User: The target is an MPN domain-containing protein from Sphingomonadales.

Target sequence: MIGSAFLTPLVEKLHTDALTREISATLFITPERRIVDTLVTEGEADMLILPLHRILARGIETGAHQIMLLHSHPSGDPRPSCQDVAATRRLCLHLRRRGLRLMDHIIVTRDHYFSFRANAML

Starting nanobody, numbered sequentially: QVQLVETGGGLVQAGGSLRLSCATSGFPFRLFTMGWYRQAPGKERELVASITGGGSTNYADSVKGRFTISRDNAKNTISLEMNSLKPDDTAVYYCNIGDLLGIGLQNWGQGTQVTVSS

In silico complex, binder last:
């Protein structure tokens, strides 16, 4: 199900370059709603290969409580693959063990987005 | 570390012009809507203009036709060209990352003072 709650603002926020390559951005956000660090990866790889150790280490090092994951699908299909769902669930489990929280995982395309939280998949 | 640094403020007579600049670092700038905000003494901070990663703009009614927001994704900067300035435009101007799915991000910098004399 494609979530409508976040449709308009996120689509307008992405640059064309992010829509032509697979990009993952992990944002480390404090309870005061400040981004204190980011981790960006590019390439052909899907969300299957999340740099979990780097994400966890950065979450601890920054003292950020919350993480937001952004992920582009160059195909134009905002729906998560089975691999995206599995990787997201694994990330959530590891974050909870460390006192961190995944605020959301957003998959974006040129015209649409998919929010894991809005679709009750977190 | 996320940094947002505003420059270009100053004292100007009513009817004059100024151009503000915001240098950013520490986040994937081209993925984000960016905004200019202002805060006059004793008032709440308000959105003045915003620009999406794709270049779509939005303006507060009080500045439409007088202010122009722009971005340079290669330099990770945004700018605000302010024309036909009025004393009511006097404020500290800040740039910031725009709302992220209704989450108001609080990465405020020092701001730059704009003072418009009559």
């Amino acid at each position: 199900m494609i979530g409508s709650a976040f449709l308009t603002p996120l689509v307008e926020k992405l640059h064309t370059d992010a829509l032509t390559r697979e990009i993952s951005a992990t944002l480390f956000i404090t309870p005061e709603r400040r981004i204190v660090d980011t981790l960006v990866t590019e390439g052909e790889a899907d969300m299957l290969i999340l740099p979990l150790h780097r994400i966890l280490a950065r979450g601890i090092e920054t003292g950020a409580h919350q993480i937001m994951l952004l992920h582009s699908h160059p195909s134009g299909d905002p729906r998560p693959s089975c691999q995206d769902v599995a990787a997201t669930r694994r990330l959530c489990l590891h974050l909870r063990r460390r006192g961190l929280r995944l605020m959301d995982h957003i998959i974006v395309t040129r015209d649409h987005y998919f929010s894991f939280r809005a679709n009750a998949m977190l | 570390q996320v940094q947002l640094v505003e420059t270009g403020g100053g004292l100007v007579q009513a009817g004059g012009s100024l151009r503000l600049s915001c240098a950013t670092s520490g986040f994937p700038f081209r993925l984000f809507t960016m905004g200019w905000y202002r805060q006059a003494p004793g008032k709440e901070r308000e959105l003045v203009a915003s620009i999406t990663g794709g270049g779509s703009t939005n303006y507060a009614d009080s500045v439409k036709g007088r202010f122009t927001i722009s971005r340079d994704n290669a330099k990770n900067t945004i700018s605000l060209e302010m024309n036909s300035l009025k004393p009511d435009d006097t404020a500290v101007y800040y740039c910031n990352i725009g709302d992220l799915l209704g989450i108001g991000l609080q990465n405020w910098g020092q701001g730059t003072q704009v003072t418009v004399s009559s």

Reply: All structures and binding outcomes here are predictions, with no experimental measurements behind them.

User: What happens with F to Y at position 32 and G to K at position 53?

Reply: In CDR1, F32 rests on the target's L27 and I35, while G53 in CDR2 grazes its H15. Predicted binding is much weaker, and no reliable pose emerges. A hydroxyl may suit that greasy patch poorly, but the lysine could also be responsible.

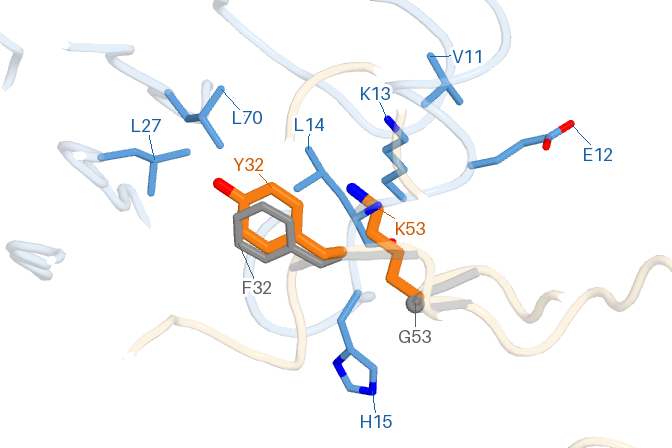
Positions 32 (F to Y) and 53 (G to K) are overlaid on the earlier pose near target H15, L27 and L70, with old side chains gray, new ones orange and target residues blue. In every panel, a dashed line is a polar contact in that particular model; only those that persist from model to model count as bonds in the text.

User: What about G to R at position 53 with L to F at position 105?

Reply: G53 only brushes target H15, and L105 in CDR3 lies against target I35. Predicted binding is stronger, so this becomes the template. In a shifted pose, R53 meets the target's L14, F105 covers its I29 and I35, and binder L100 gains target I106. The larger side chains probably bury more surface, though their shares are unclear.

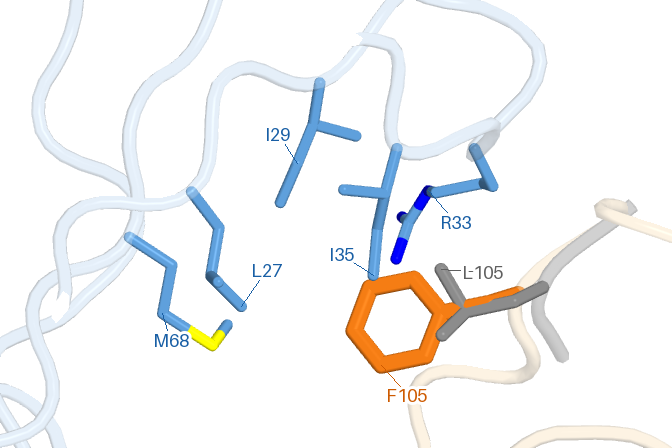
L to F at position 105 is shown with target I29, I35 and M68.

User: And I to Y at position 103?

Reply: This CDR3 isoleucine touches the target's M103. The mutation is predicted to be helpful and joins the template. The pose adjusts, and Y103 contacts the target's M68, M103, D104 and I106, hydrogen bonding to D104. Tyrosine seems to suit this site by offering a ring to the hydrophobic residues and a polar partner to the aspartate.

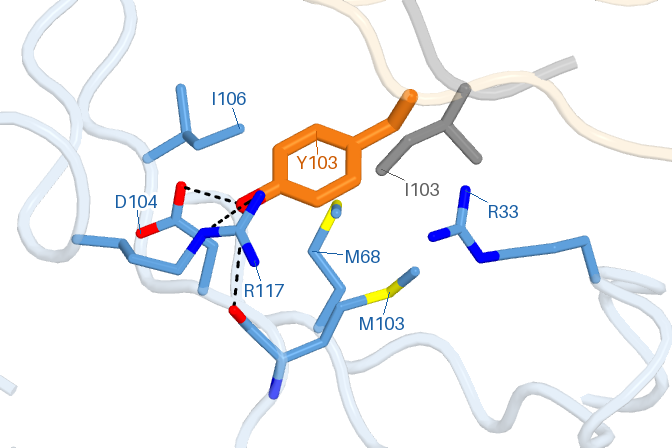
I to Y at position 103 is shown with target M68, M103, D104 and I106.

User: How does T to S at position 52 fare?

Reply: T52 in CDR2 has no lasting contact with the target. The mutation is predicted to be harmless, without any gain, so the template stays. Serine makes no steady contact either, which probably explains why the missing methyl group matters little.

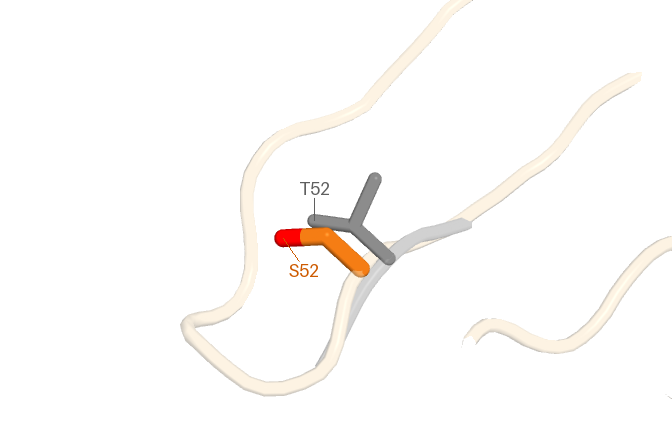
T to S at position 52 is shown with no target residue close enough to draw.

User: What does L to W at position 100 do?

Reply: L100 in CDR3 sits against the target's I106 and Y113. With tryptophan, predicted binding is weaker, and the template keeps leucine. W100 retains target I106 and reaches L70 and V108, but leaves Y113. The bulky ring may fit less comfortably, even though it finds hydrophobic partners.

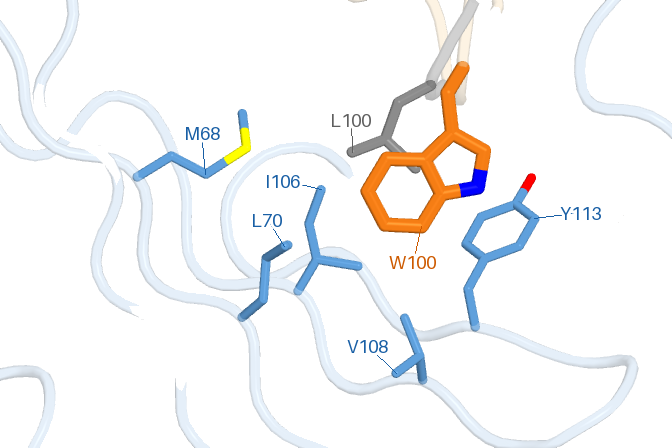
L to W at position 100 is shown with target L70, I106, V108 and Y113.

User: Suppose we combine L to Y at position 101 with Y to D at position 103.

Reply: L101 leans on target I106 and Y113, while Y103 covers the patch around target M68 and bonds to D104. The pair is predicted to be very harmful and is dropped. The pose moves, with Y101 taking over contacts to target M103 and D104, and binder D103 merely skimming target R33. Replacing a well-packed ring with a charge near an aspartate is a plausible cause, although position 101 may contribute.

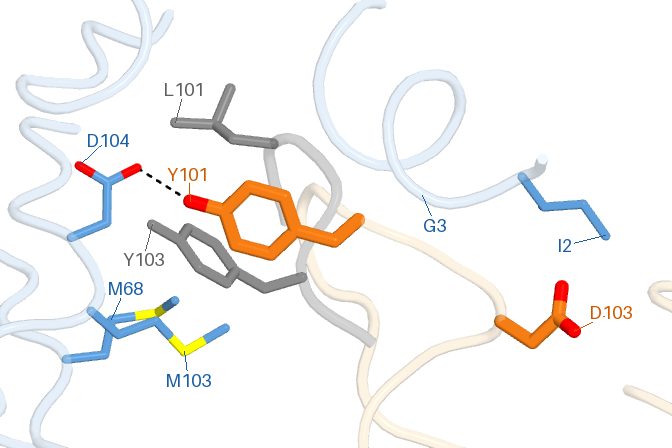
L to Y at position 101 and Y to D at position 103 appear near target M68, M103 and D104, with the old binder overlaid on the new pose.

User: What about R to G at position 30 and G to Q at position 104?

Reply: R30 in CDR1 touches target I23 and forms a salt bridge with E42, but lies near the target's positive R21. G104 in CDR3 grazes target R33. This mutant has stronger predicted binding and becomes the template. G30 just brushes target H15, and Q104 still only grazes R33. However, binder L31 gains target A18, while R53 gains target L19 and a hydrogen bond to the H112 backbone. Relieving the repulsion may let the loops settle, though neither mutation is tested alone.

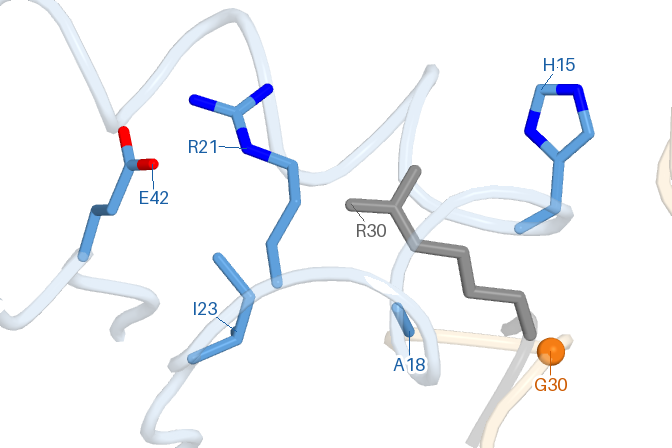
R to G at position 30 is shown with target H15, R21, I23 and E42.

User: How about P to L at position 28 with L to I at position 101?

Reply: P28 in CDR1 contacts target T38, and L101 contacts target I106 and Y113. Together the mutations are predicted to be harmful, so neither is kept. I101 holds both partners and adds target L7, but L28 scarcely reaches target A25 and T38. As the pose shifts, binder G26 loses its backbone bond to T38, and L31 leaves target A18 and L70. Proline's rigidity may help position CDR1.

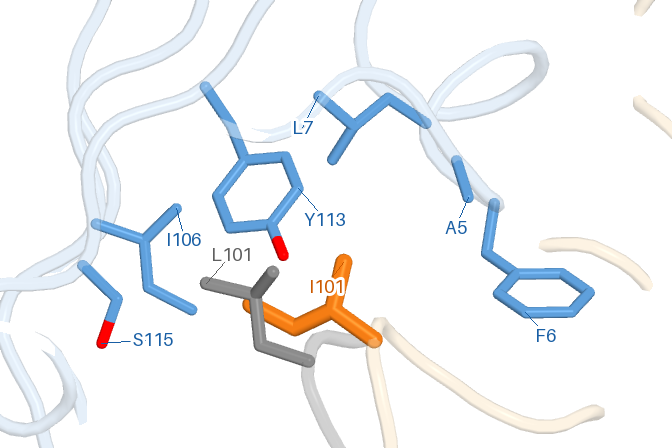
L to I at position 101 is shown with target L7, I106 and Y113.

User: And F to Q at position 27?

Reply: F27 in CDR1 makes only glancing contact with target T38. Predicted binding is far weaker, and phenylalanine stays. Q27 grazes T38 too, but the pose changes: binder L31 loses target A18, and R53 loses target V108 and its bond to T109. Direct contacts at position 27 don't explain this, so the ring may support the loop's own fold.

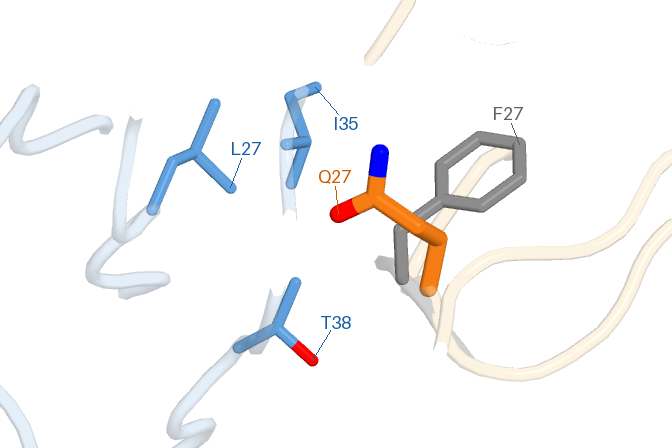
F to Q at position 27 appears near target L27, I35 and T38, with the old binder overlaid on the new pose.

User: What comes of T to S at position 52 plus L to G at position 101?

Reply: T52 has no steady partner, while L101 lies on target I106 and Y113. Predicted binding is essentially unchanged, as is the template. S52 remains free, G101 hardly reaches either partner, and binder R53 and L100 lose Y113. New contacts may compensate, with binder G54 bonding to the target's R110 backbone and L100 meeting target L70.

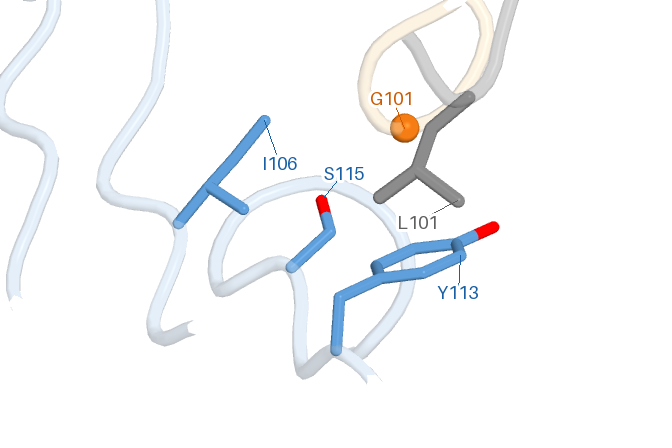
L to G at position 101 is shown with target I106, Y113 and S115.

User: What about Q to Y at position 104 and N to Q at position 107?

Reply: Q104 skims target R33. N107 in CDR3 lies along target R34 and I35, hydrogen bonding to the I35 backbone. The combination is predicted to be harmful and is set aside. Q107 preserves those interactions, and Y104 adds a backbone hydrogen bond to R33, so the contacts don't account for the outcome.

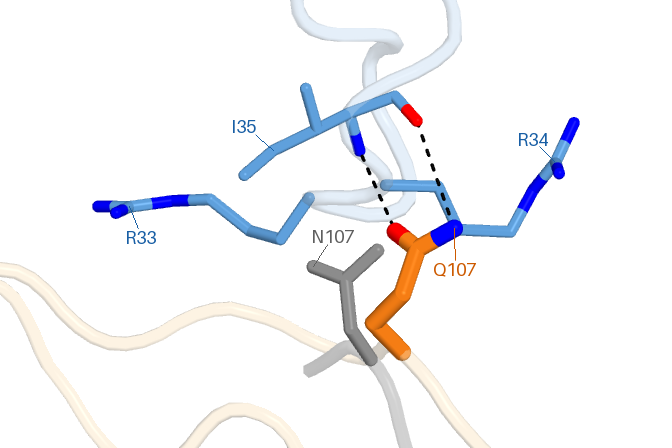
N to Q at position 107 is shown with target R33, R34 and I35.

User: What happens with R to G at position 53 and F to L at position 105?

Reply: R53 now rests on the target's L19, V108 and Y113, hydrogen bonding to Y113 and the backbones of T109 and H112. F105 covers target I29, I35 and M68. Predicted binding is weaker, so the template holds. G53 only brushes L19, and L105 keeps just I35. A new bond from binder T33 to Y113 apparently cannot offset these losses.

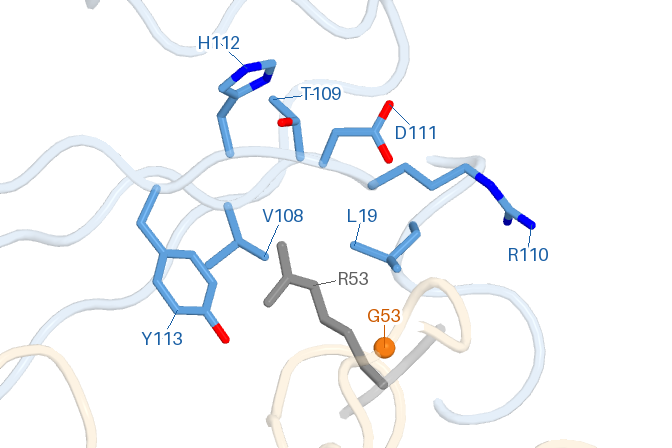
R to G at position 53 is shown with target L19, V108, T109, H112 and Y113.

User: And F to Y at position 32 with F to Y at position 105?

Reply: F32 sits on target L27 and L70, and F105 on target I29, I35 and M68. This mutant is predicted to bind much more weakly and is discarded. No dependable pose is found. Both hydroxyls would face hydrophobic surroundings, where shedding water is costly. Both mutants with Y32 lack a reliable pose, which casts suspicion on it without isolating it.

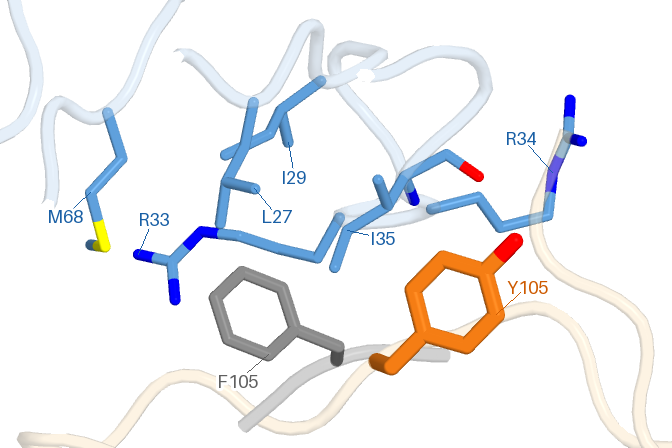
F to Y at position 105 is overlaid on the earlier pose near target I29, I35 and M68.

User: How does L to I at position 31 fare with F to L at position 105?

Reply: L31 in CDR1 touches target A18 and L70, while F105 spans target I29, I35 and M68. The pair is predicted to be harmful and isn't adopted. I31 keeps L70 but trades A18 for target I23 and V108, and L105 again holds only I35. Binder T33 and T52 gain hydrogen bonds, while G26 and R53 lose theirs to target T38, T109 and H112. Either the altered branching at 31 or the lost ring could be responsible.

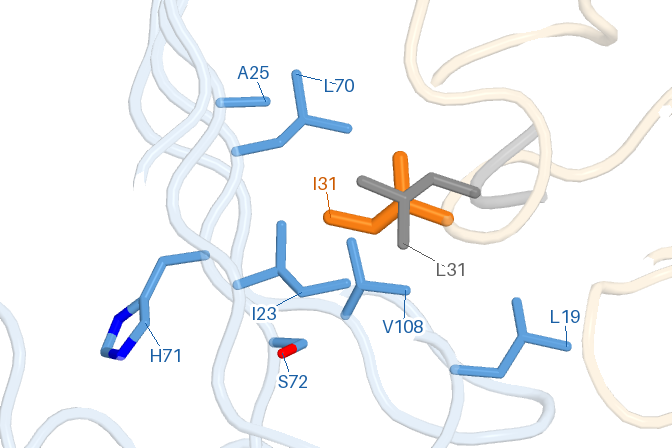
L to I at position 31 is shown with target I23, L70 and V108.

User: What does L to G at position 101 do alone?

Reply: L101 contacts target I106 and Y113. Removing its side chain is predicted to be harmless but no improvement, so leucine stays. G101 barely reaches them, and binder R53 and L100 lose Y113. Meanwhile, R53 engages target R110 and binder T52 bonds to target D111, suggesting that CDR2 makes up the difference.

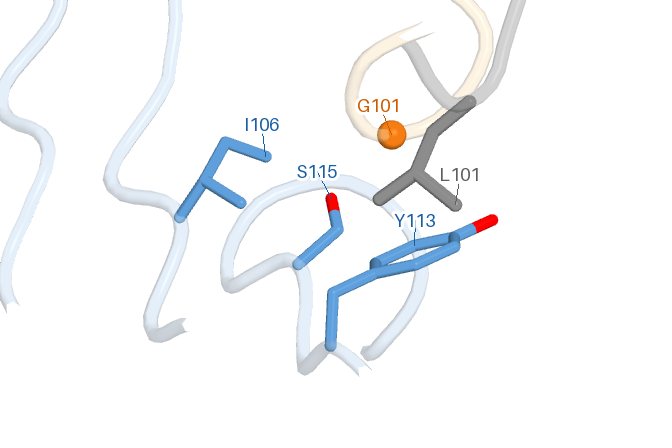
L to G at position 101 is shown beside target I106, Y113 and S115.

User: And T to S at position 52 alone, on this template?

Reply: T52 still lacks a steady target partner. Predicted binding stays about level, and threonine is retained. S52 finds no partner either, and a new hydrogen bond from framework N76 to target H15 seems to count for little.

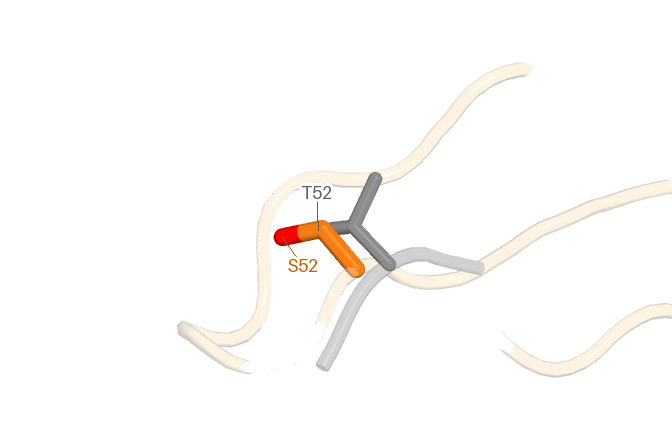
T to S at position 52 is shown without any nearby target residue.

User: What about R to G at position 53 with Q to D at position 106?

Reply: R53 bridges target L19 and the stretch from V108 to Y113. Q106 in CDR3 lies against target R33, and their backbones hydrogen bond. Predicted binding comes out weaker, leaving the template in place. D106 keeps that bond and adds a backbone bond to target R34, but loses the packing on R33. G53 only grazes L19. Losing the arginine's network is a likely contributor, as in the other G53 mutant.

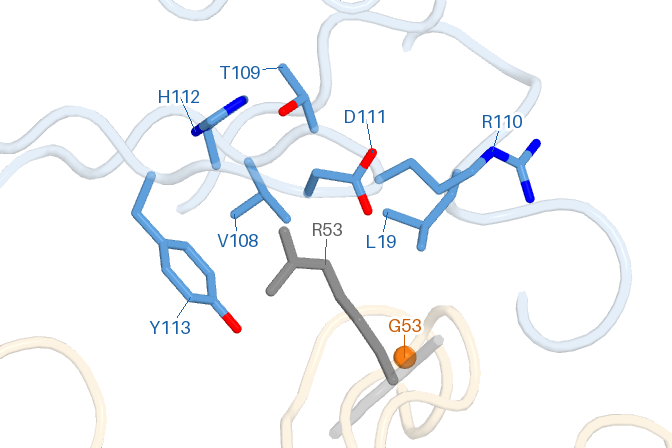
R to G at position 53 is shown beside target L19, V108, T109, H112 and Y113.

User: And Y to N at position 103 with Q to E at position 104?

Reply: Y103 contacts the target's M68, M103, D104 and I106, while binder Q104 brushes target R33. These mutations are predicted to be very harmful and are not kept. Both new residues merely skim R33, the pose shifts, and binder R53 loses target Y113. Like aspartate, asparagine is probably too short and polar to replace the ring, though the glutamate may also matter.

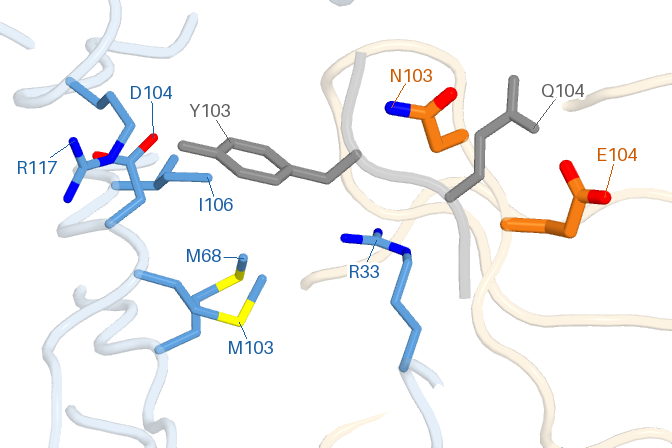
Y to N at position 103 and Q to E at position 104 are shown near target R33, M68, M103 and D104.

User: Which design is best overall?

Reply: It is the template carrying G30, R53, Y103, Q104 and F105, with a confidently modelled interface and much stronger predicted binding than the starting nanobody.

Final sequence: QVQLVETGGGLVQAGGSLRLSCATSGFPFGLFTMGWYRQAPGKERELVASITRGGSTNYADSVKGRFTISRDNAKNTISLEMNSLKPDDTAVYYCNIGDLLGYQFQNWGQGTQVTVSS

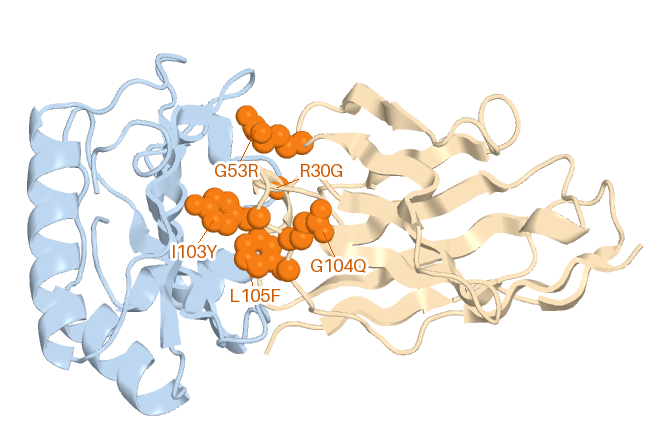
The whole final complex shows the target in pale blue and the binder in pale orange, with side chains that differ from the start as orange spheres.

User: What does this target want from a binder?

Reply: The predictions favor hydrophobic side chains across the target's strands: L31 and F32 around target L70, L100 on I106 and Y113, and F105 on I29, I35 and M68. Binder Y103 has the clearest individual support, combining ring packing with a hydrogen bond to target D104. At the edges, they favor a long hydrogen bond donor, R53, reaching target T109, H112 and Y113, and Q106 and N107 bonding to the target backbone at R33 and I35. F27 and probably P28 are worth keeping for loop shape, while position 52 tolerates serine and 101 tolerates glycine.

The predictions disfavor tryptophan at 100 and glutamine at 27. On the evidence of paired mutations, they also argue against short polar residues at 103, tyrosine at 32 or 105, leucine at 105, glycine at 53, and a positive charge at 30 beside the target's R21.